Side-chain changes in a minibinder against a glutaredoxin-like protein

The target was a glutaredoxin-like protein from freshwater mussels of the family Unionidae, possibly a single domain of it. The binder was a helical protein of 71 residues.

Target sequence: MISLNQFRVLLAPLSFRLKTPAGLCSNDHCVRRLQLLMQMSTNSADKPLPKLFMFTKPQCGLCEEAKEVLKPYQHRFHFEEVNILLPENKEWFEKYRYEIPVFHFEGEFLMKYCVNTKVLETALKEYETFPL

Starting binder: MSDYELLLDPDWDKFHEFMVRFFLLLQQGKKEEAKRLFREFFKENKENFGKKFGEYFERFGLDRFFRRFLQ

Folding the sequences together gives this model.
């Protein structure tokens, strides 16, 4: 019995971005690493592209249709397919076996069955306008 | 048949696509289009899918829902 929350936990680093780096450590190790990482994140003035996951299986006609709808947006996200039939993805199989395709955006459930372009556009714009 | 083996069956893929399209049409208020899709799908697939997926129909109450929907 596997929930969306377990996948969200794996992507929990995004919740870290809602606050300044958690806690001050001893002065030279944690502070210097965090400063370097923050500089690298803002260095180019470009935000990394958001991740869009599609939970799928082989021979999924709806999944192929969804990818066609996604084509105009492909430059605005990194796309990754998760095959729920693979043994390492058993938790996603139990959760999504009757619901594919399912889409997660930056670790959170976004939409299922088909691409809703209004939902996708809203998520992309929110990500693109949110400061690092 | 395990759920894993179910998802590998090509007939399940056809049925799943039908189910998603059918309920999306209903969600959009396109009841007559959903009825046509239902009739076309089961005209060709009635016996095969009833035999293979009957437990799925019963588990999710689909047989009762489809009967009510077609009235």
């Amino acid at each position: 019995m596997i929930s969306l929350n377990q996948f969200r936990v794996l992507l929990a680093p995004l919740s870290f971005r809602l606050k300044t780096p958690a806690g001050l450590c001893s002065n030279d190790h944690c502070v210097r690493r965090l400063q370097l990482l923050m500089q690298m994140s803002t260095n180019s003035a470009d935000k990394p592209l958001p991740k869009l996951f599609m939970f799928t299986k082989p021979q999924c006609g709806l999944c192929e249709e969804a990818k066609e709808v996604l084509k105009p947006y492909q430059h605005r996200f990194h796309f990754e397919e998760v095959n729920i039939l693979l043994p390492e993805n058993k938790e996603w199989f139990e959760k999504y076996r009757y619901e594919i395709p399912v889409f997660h955006f930056e670790g959170e459930f976004l939409m299922k069955y088909c691409v809703n372009t209004k939902v996708l556009e809203t998520a992309l714009k929110e990500y693109e306008t949110f400061p690092l | 048949m395990s759920d894993y083996e179910l998802l590998l069956d090509p007939d399940w893929d056809k049925f799943h696509e039908f189910m998603v399209r059918f309920f999306l049409l209903l969600q959009q208020g396109k009841k007559e289009e959903a009825k046509r899709l239902f009739r076309e799908f089961f005209k060709e697939n009635k016996e095969n899918f009833g035999k293979k997926f009957g437990e799925y129909f019963e588990r999710f109450g689909l047989d009762r829902f489809f009967r009510r929907f077609l009235q």

The target's site combined nonpolar side chains (Leu62, Leu85, Phe93, Tyr98, Tyr113), charged groups (Lys57, Glu65, Arg97) and accessible backbone at Gly61 and Ile100. The starting binder met it with its first three helices and served as the first reference, the design against which mutants were compared until one replaced it. All structures were modeled, and every effect on binding is a computed estimate that no experiment has tested.

Mutant 1. With L6Q and L24F, the predicted affinity for the target fell. Binder Leu6 in helix 1 had only grazed target Tyr98, as had binder Leu24 in helix 2 at target Cys114. The mutant could not be placed reliably, and such marginal contacts did not explain the loss. The reference was kept.

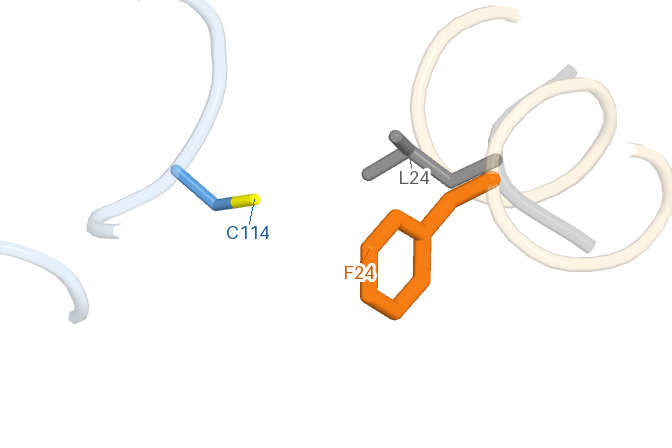
L24F near target Cys114, with the old side chain gray, the new one orange and target residues blue. The close-ups each come from a single predicted structure, whose polar contacts are dashed; the text counts only contacts that most of the models share.

Mutant 2. Predicted affinity following Y4E, L7W and F60W turned out lower. Binder Tyr4 had packed against target Leu85 and Phe93 and hydrogen bonded to the Leu85 backbone, while binder Leu7 lay among target Lys57, Leu85, Phe93 and Arg97. Binder Phe60, in helix 3, had rested on target Tyr98. No dependable pose emerged; a charge on a nonpolar patch or crowding by either tryptophan may have been responsible.

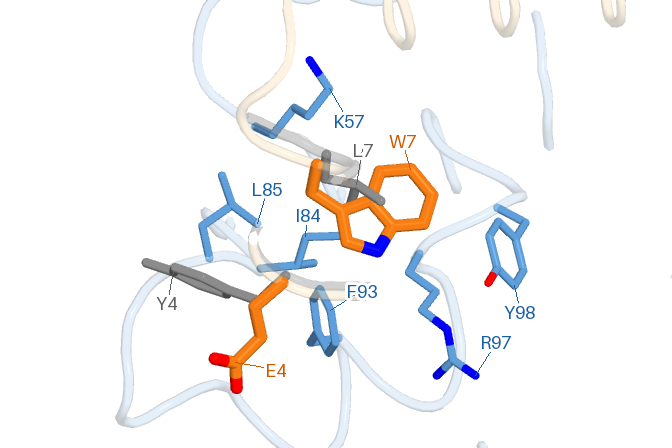
L7W and Y4E with target Lys57, Leu85, Phe93 and Arg97.

Mutant 3. The F49I, L62F mutant looked like neither a better nor a worse binder than the reference in the models. Neither binder position, in helices 3 and 4, touched the target steadily before or after, which probably explained the tolerance. Binder His16 lost its hydrogen bond to the target's Ile100 backbone at no evident cost. The changes were not kept.

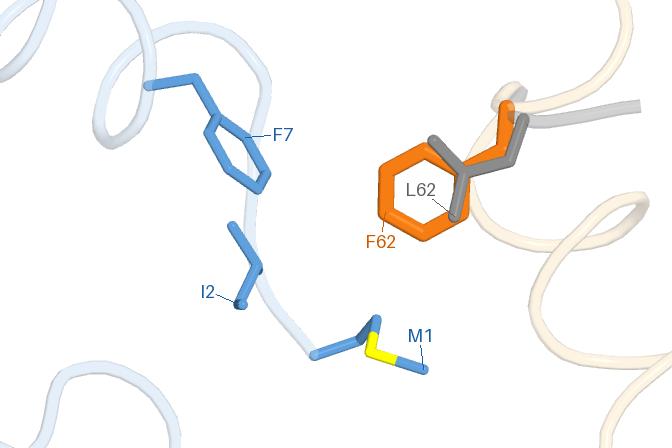
Binder change L62F with target Met1, Ile2 and Phe7.

Mutant 4. Our calculations indicated that L7N and R59Y disfavored complex formation. Asparagine may have been too short and polar to replace binder Leu7 against target Leu85 and Phe93. The other change removed binder Arg59, which had hydrogen bonded from helix 3 to target Tyr98. With the pose unresolved, the two effects could not be separated.

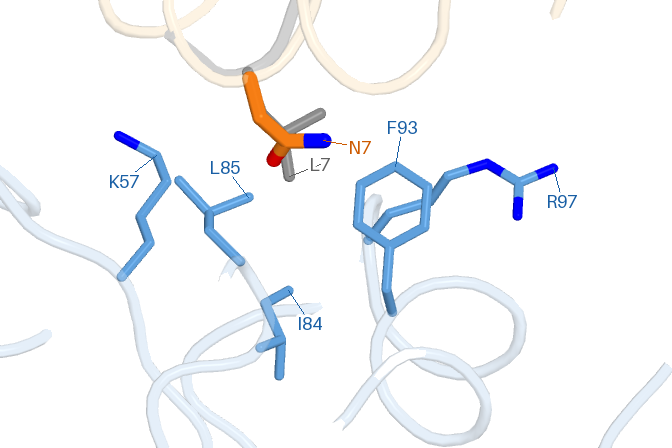
L7N among target Lys57, Leu85, Phe93 and Arg97.

Mutant 5. All told, the D3K, D13E, F60Y mutant was predicted to bind much more weakly. Binder Asp3 had formed a salt bridge with target Arg97 and a hydrogen bond to target Tyr98, so lysine plausibly turned attraction into repulsion. However, binder Asp13, paired with target Lys57, and binder Phe60, on target Tyr98, were replaced too, and the models settled on no clear arrangement.

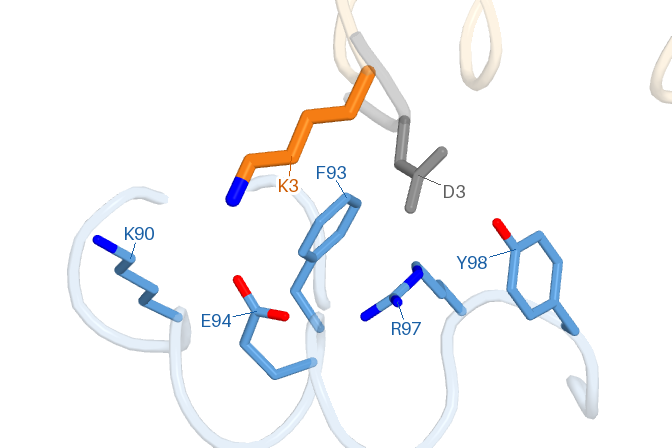
D3K with target Lys90, Phe93, Arg97 and Tyr98.

Mutant 6. Computed binding for L7V with W12A placed the mutant below the reference. Both changes shrank contacting side chains: binder Leu7 at target Leu85 and Phe93, and binder Trp12 of helix 2 at target Tyr98. Less buried surface was a likely cause, although the mutant's position was too uncertain to confirm it.

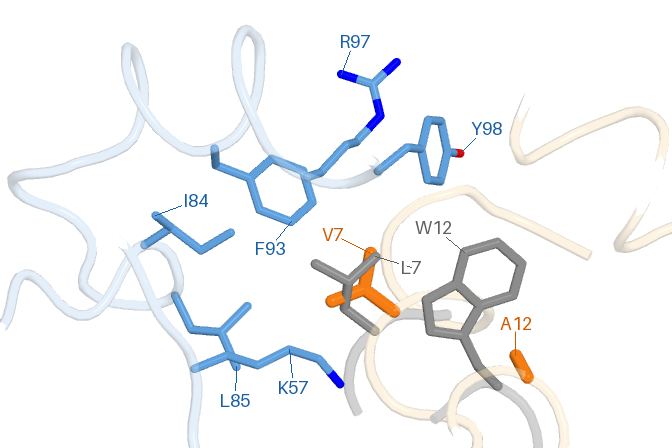
L7V and W12A with target Leu85, Phe93 and Tyr98.

Mutant 7. With L7R and R21E, the modeled affinity dropped. Arginine at binder position 7 would have brought positive charge close to target Lys57 and Arg97. Glutamate reversed the charge of binder Arg21, the helix 2 salt-bridge partner of target Glu65. Either repulsion could have contributed, but no trustworthy pose was available to check.

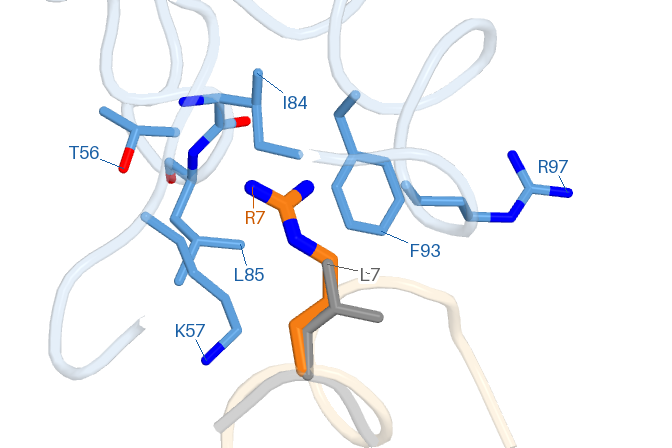
L7R with target Lys57, Leu85, Phe93 and Arg97.

Mutant 8. Expected affinity following D13L and V20D turned out far lower. Leucine could not replace the salt bridge between binder Asp13 and target Lys57. Aspartate put a charge where binder Val20 had packed against target Leu62 and Tyr113, and burying a carboxylate is usually costly. Both explanations remained inferences, as the complex was poorly defined.

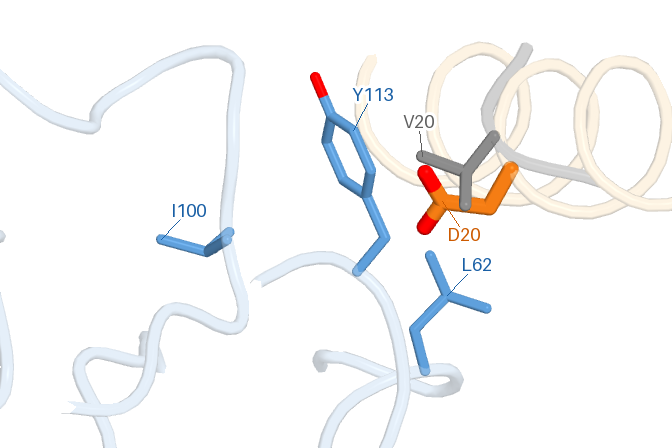
V20D with target Leu62, Ile100 and Tyr113.

Mutant 9. The Y4T, H16I mutant looked like a worse binder than the reference in the calculations. Threonine probably lacked the reach of binder Tyr4 toward target Leu85 and Phe93. Isoleucine had no side-chain group to reproduce the hydrogen bond from binder His16 to the target's Ile100 backbone. The new contacts could not be determined.

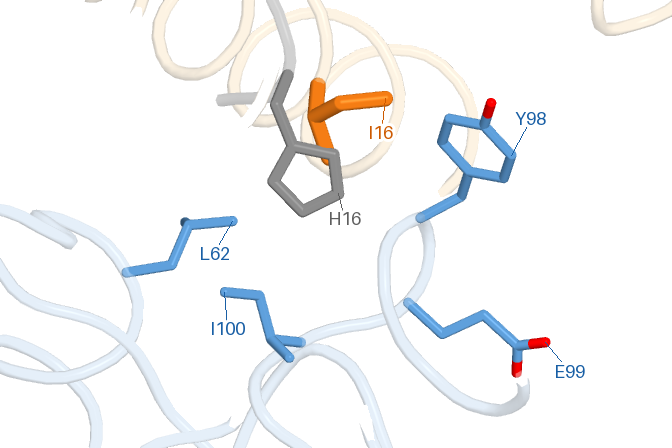
H16I with target Leu62, Tyr98 and Ile100.

Mutant 10. Our calculations indicated that Y4M and W12M worked against complex formation. Flexible methionines replaced the binder rings that had lain against target Leu85 and Phe93 (Tyr4) and target Tyr98 (Trp12). No convincing pose resulted, suggesting that nonpolar character alone was insufficient at one or both positions. The starting design remained the reference.

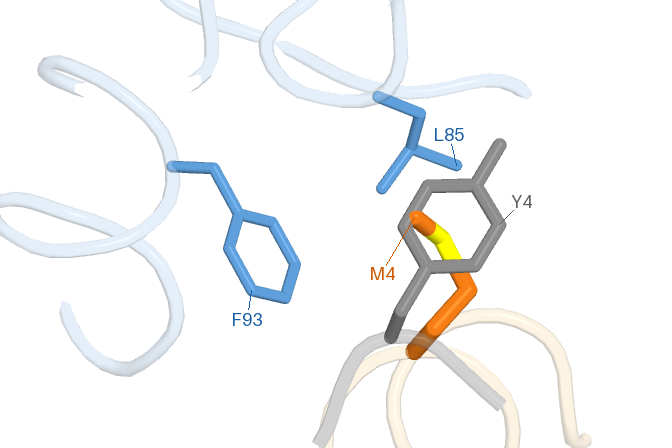
Y4M with target Leu85 and Phe93.

Mutant 11. All told, the L7Q, E17M mutant was predicted to bind much more strongly, and it became the reference. Binder Gln7 kept the leucine's packing partners and added hydrogen bonds involving backbone, with target Lys57 and Arg97. Binder Met17 gave up the glutamate's hydrogen bonds to the backbone of target Gly61 and Leu62 but still packed on both, perhaps sparing the cost of burying a charge. The pose shifted, bringing binder Pro10 onto target Gln59, moving the binder's His16 hydrogen bond to the target's Tyr98 backbone, and breaking the salt bridge from binder Asp13 to target Lys57. Neither change could be credited alone.

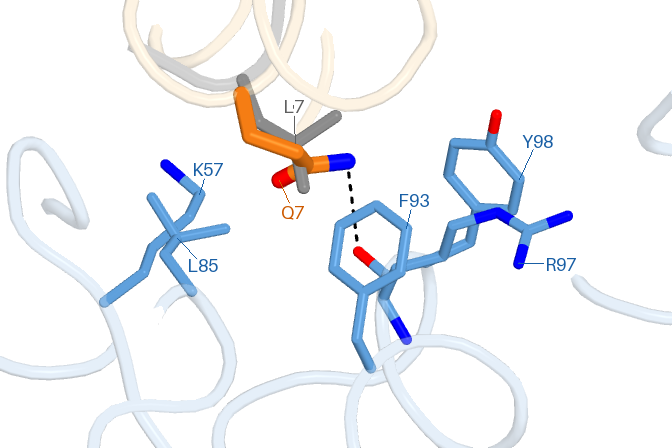
L7Q with target Lys57, Leu85, Phe93 and Arg97.

Mutant 12. Computed binding for Q7L with F23K placed the mutant above the reference, which it replaced. The restored binder Leu7 kept its packing and the backbone hydrogen bond to target Lys57, losing only the bond to Arg97. In helix 2, binder Lys23 hydrogen bonded to target Tyr113, whereas the phenylalanine had leaned on target Phe7. Binder His16 returned to the target's Ile100 backbone. Glutamine was thus dispensable, which pointed to Met17 as a source of the previous gain without isolating it.

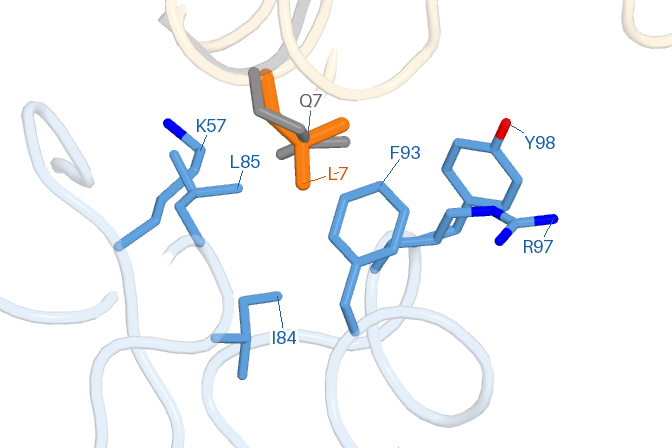
Q7L with target Lys57, Leu85, Phe93 and Arg97.

Mutant 13. With D13E and H16Q, the predicted affinity fell sharply. Like the aspartate, binder Glu13 packed on target Cys60 and hydrogen bonded to the Gly61 backbone, and it added a salt bridge with target Lys57. Binder Gln16 kept the bond to the target's Ile100 backbone. The contacts did not account for the result, though more flexible side chains may have paid more to hold them.

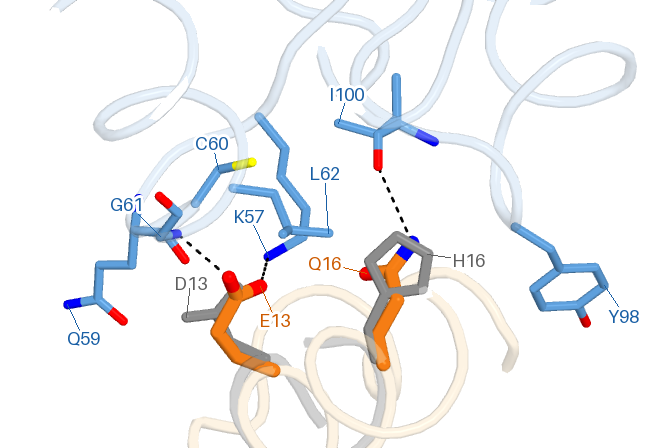
D13E and H16Q with target Lys57, Cys60, Gly61 and Ile100.

Mutant 14. Modeled affinity following L7N, P10S and M17I turned out much lower. Asparagine again replaced the well-packed binder Leu7, and serine removed the rigidity of binder Pro10, which had brushed target Gln59. Branched isoleucine may have fitted target Gly61 and Leu62 less well than binder Met17. No firm pose was found.

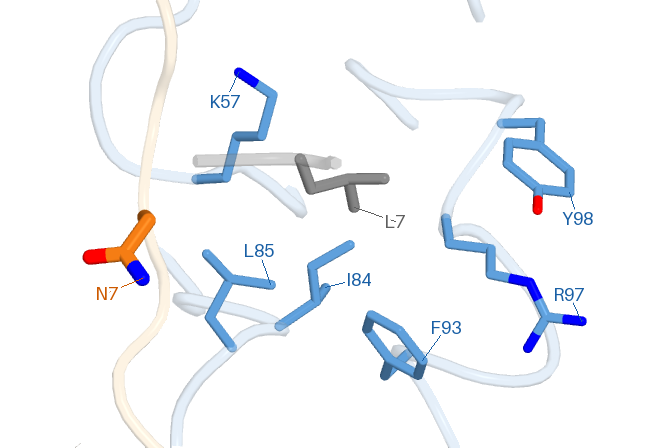
L7N with target Lys57, Leu85, Phe93 and Arg97.

Mutant 15. The Y4V, M17L mutant looked like a far worse binder than the reference in the models. Binder Val4 kept target Phe93 but lost Leu85, and binder Leu17 kept target Leu62 but lost Gly61. Binder Asp13 also left target Cys60 and Gly61, and binder His16 moved its hydrogen bond from target Ile100 to Tyr98. Shorter reach at one or both positions apparently loosened the fit.

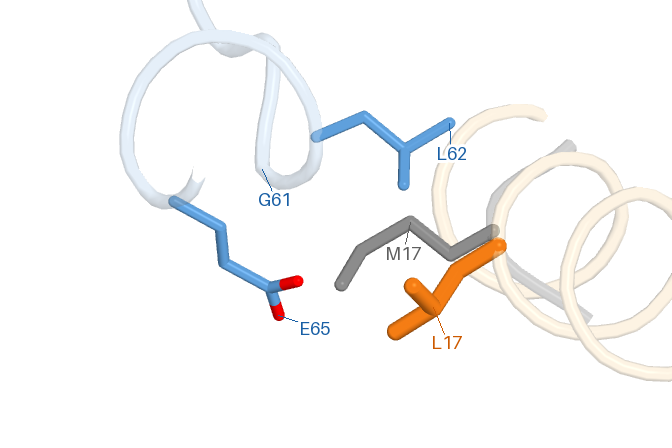
M17L with target Gly61, Leu62 and Glu65.

Mutant 16. Our calculations indicated that D3E, L8A and R64E favored complex formation, and all three were carried forward. Binder Glu3 preserved the aspartate's contacts, including the salt bridge with target Arg97 and the hydrogen bond to Tyr98. Binder Ala8 gave up the leucine's packing on target Leu85 and just reached Gln59, while binder position 64 in helix 4 still had no steady target contact. Binder Asp13 gained target Gln59, and binder Leu7 lost target Phe93. These exchanges offered no clear reason for the gain.

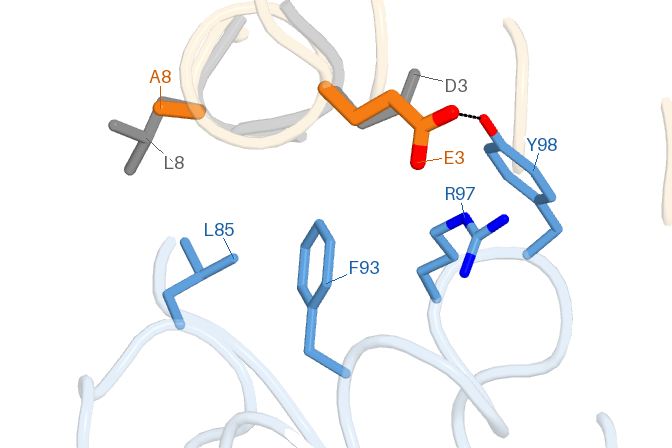
D3E and L8A with target Leu85, Phe93, Arg97 and Tyr98.

Mutant 17. All told, the R21Q, L24M mutant was expected to bind far more weakly. Binder Gln21 lost the salt bridge to target Glu65 and found no other partner. Binder Met24 packed on target Cys114, which the leucine had only skimmed, but the pose shifted and binder Leu7 left target Leu85. Together with mutant 7, this suggested that the ion pair mattered.

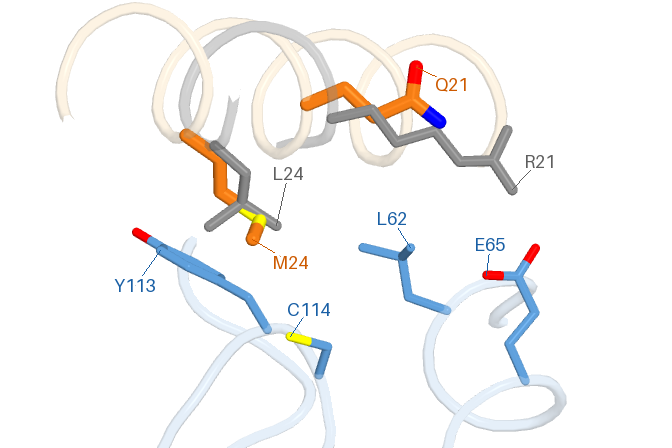
L24M and R21Q with target Leu62, Glu65, Tyr113 and Cys114.

Mutant 18. Computed binding for P10S, D13Y and F60Y placed the mutant far below the reference. Binder Pro10 had packed on target Gln59, and binder Phe60 on target Tyr98. Binder Asp13 had nestled against target Gln59, Cys60 and the Gly61 backbone, where tyrosine was probably too bulky. The binding mode was uncertain, and the changes were dropped.

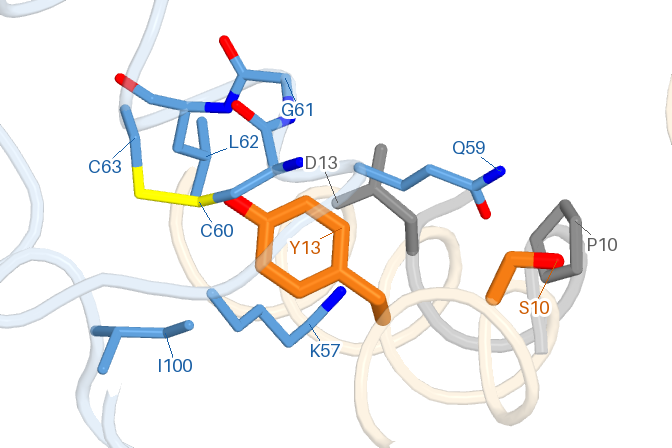
D13Y and P10S with target Gln59, Cys60 and Gly61.

The best design was mutant 16, which differed from the start by D3E, L8A, E17M, F23K and R64E. It had a confidently modeled interface and was predicted to bind far better than the starting binder.

Final binder: MSEYELLADPDWDKFHMFMVRFKLLLQQGKKEEAKRLFREFFKENKENFGKKFGEYFERFGLDEFFRRFLQ

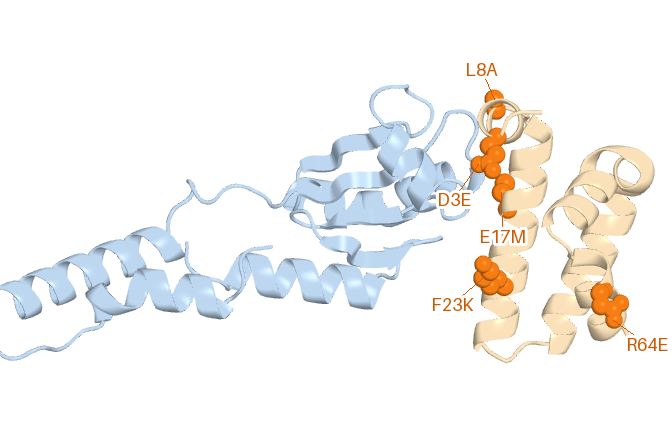
The final complex, with the target pale blue, the binder pale orange and side chains differing from the start as orange spheres.

For this target, the predictions favored an interface carried mainly by the first two binder helices, although changes always came in groups and single-position preferences were inferred. Helix 1 did best with an acid at position 3 for target Arg97, tyrosine at 4 for target Leu85 and Phe93, and leucine or glutamine at 7. Binder Trp12 and Phe60 supplied rings for target Tyr98. In helix 2, the models preferred Pro10 and a compact Asp13 along target Gln59 to Gly61, His16 at the target's Ile100 backbone, and nonpolar Met17 and Val20 on target Leu62. Binder Arg21 paired with target Glu65, and binder Lys23 with target Tyr113.

The predictions argued against positive charge at binder positions 3 and 7, an acid at 20, loss of the charge at 21, and removal of the rings at 4 and 12. They also discouraged shorter or much bulkier residues at 7, branched ones at 17 and larger ones at 13, where even an added salt bridge came with weaker predicted binding.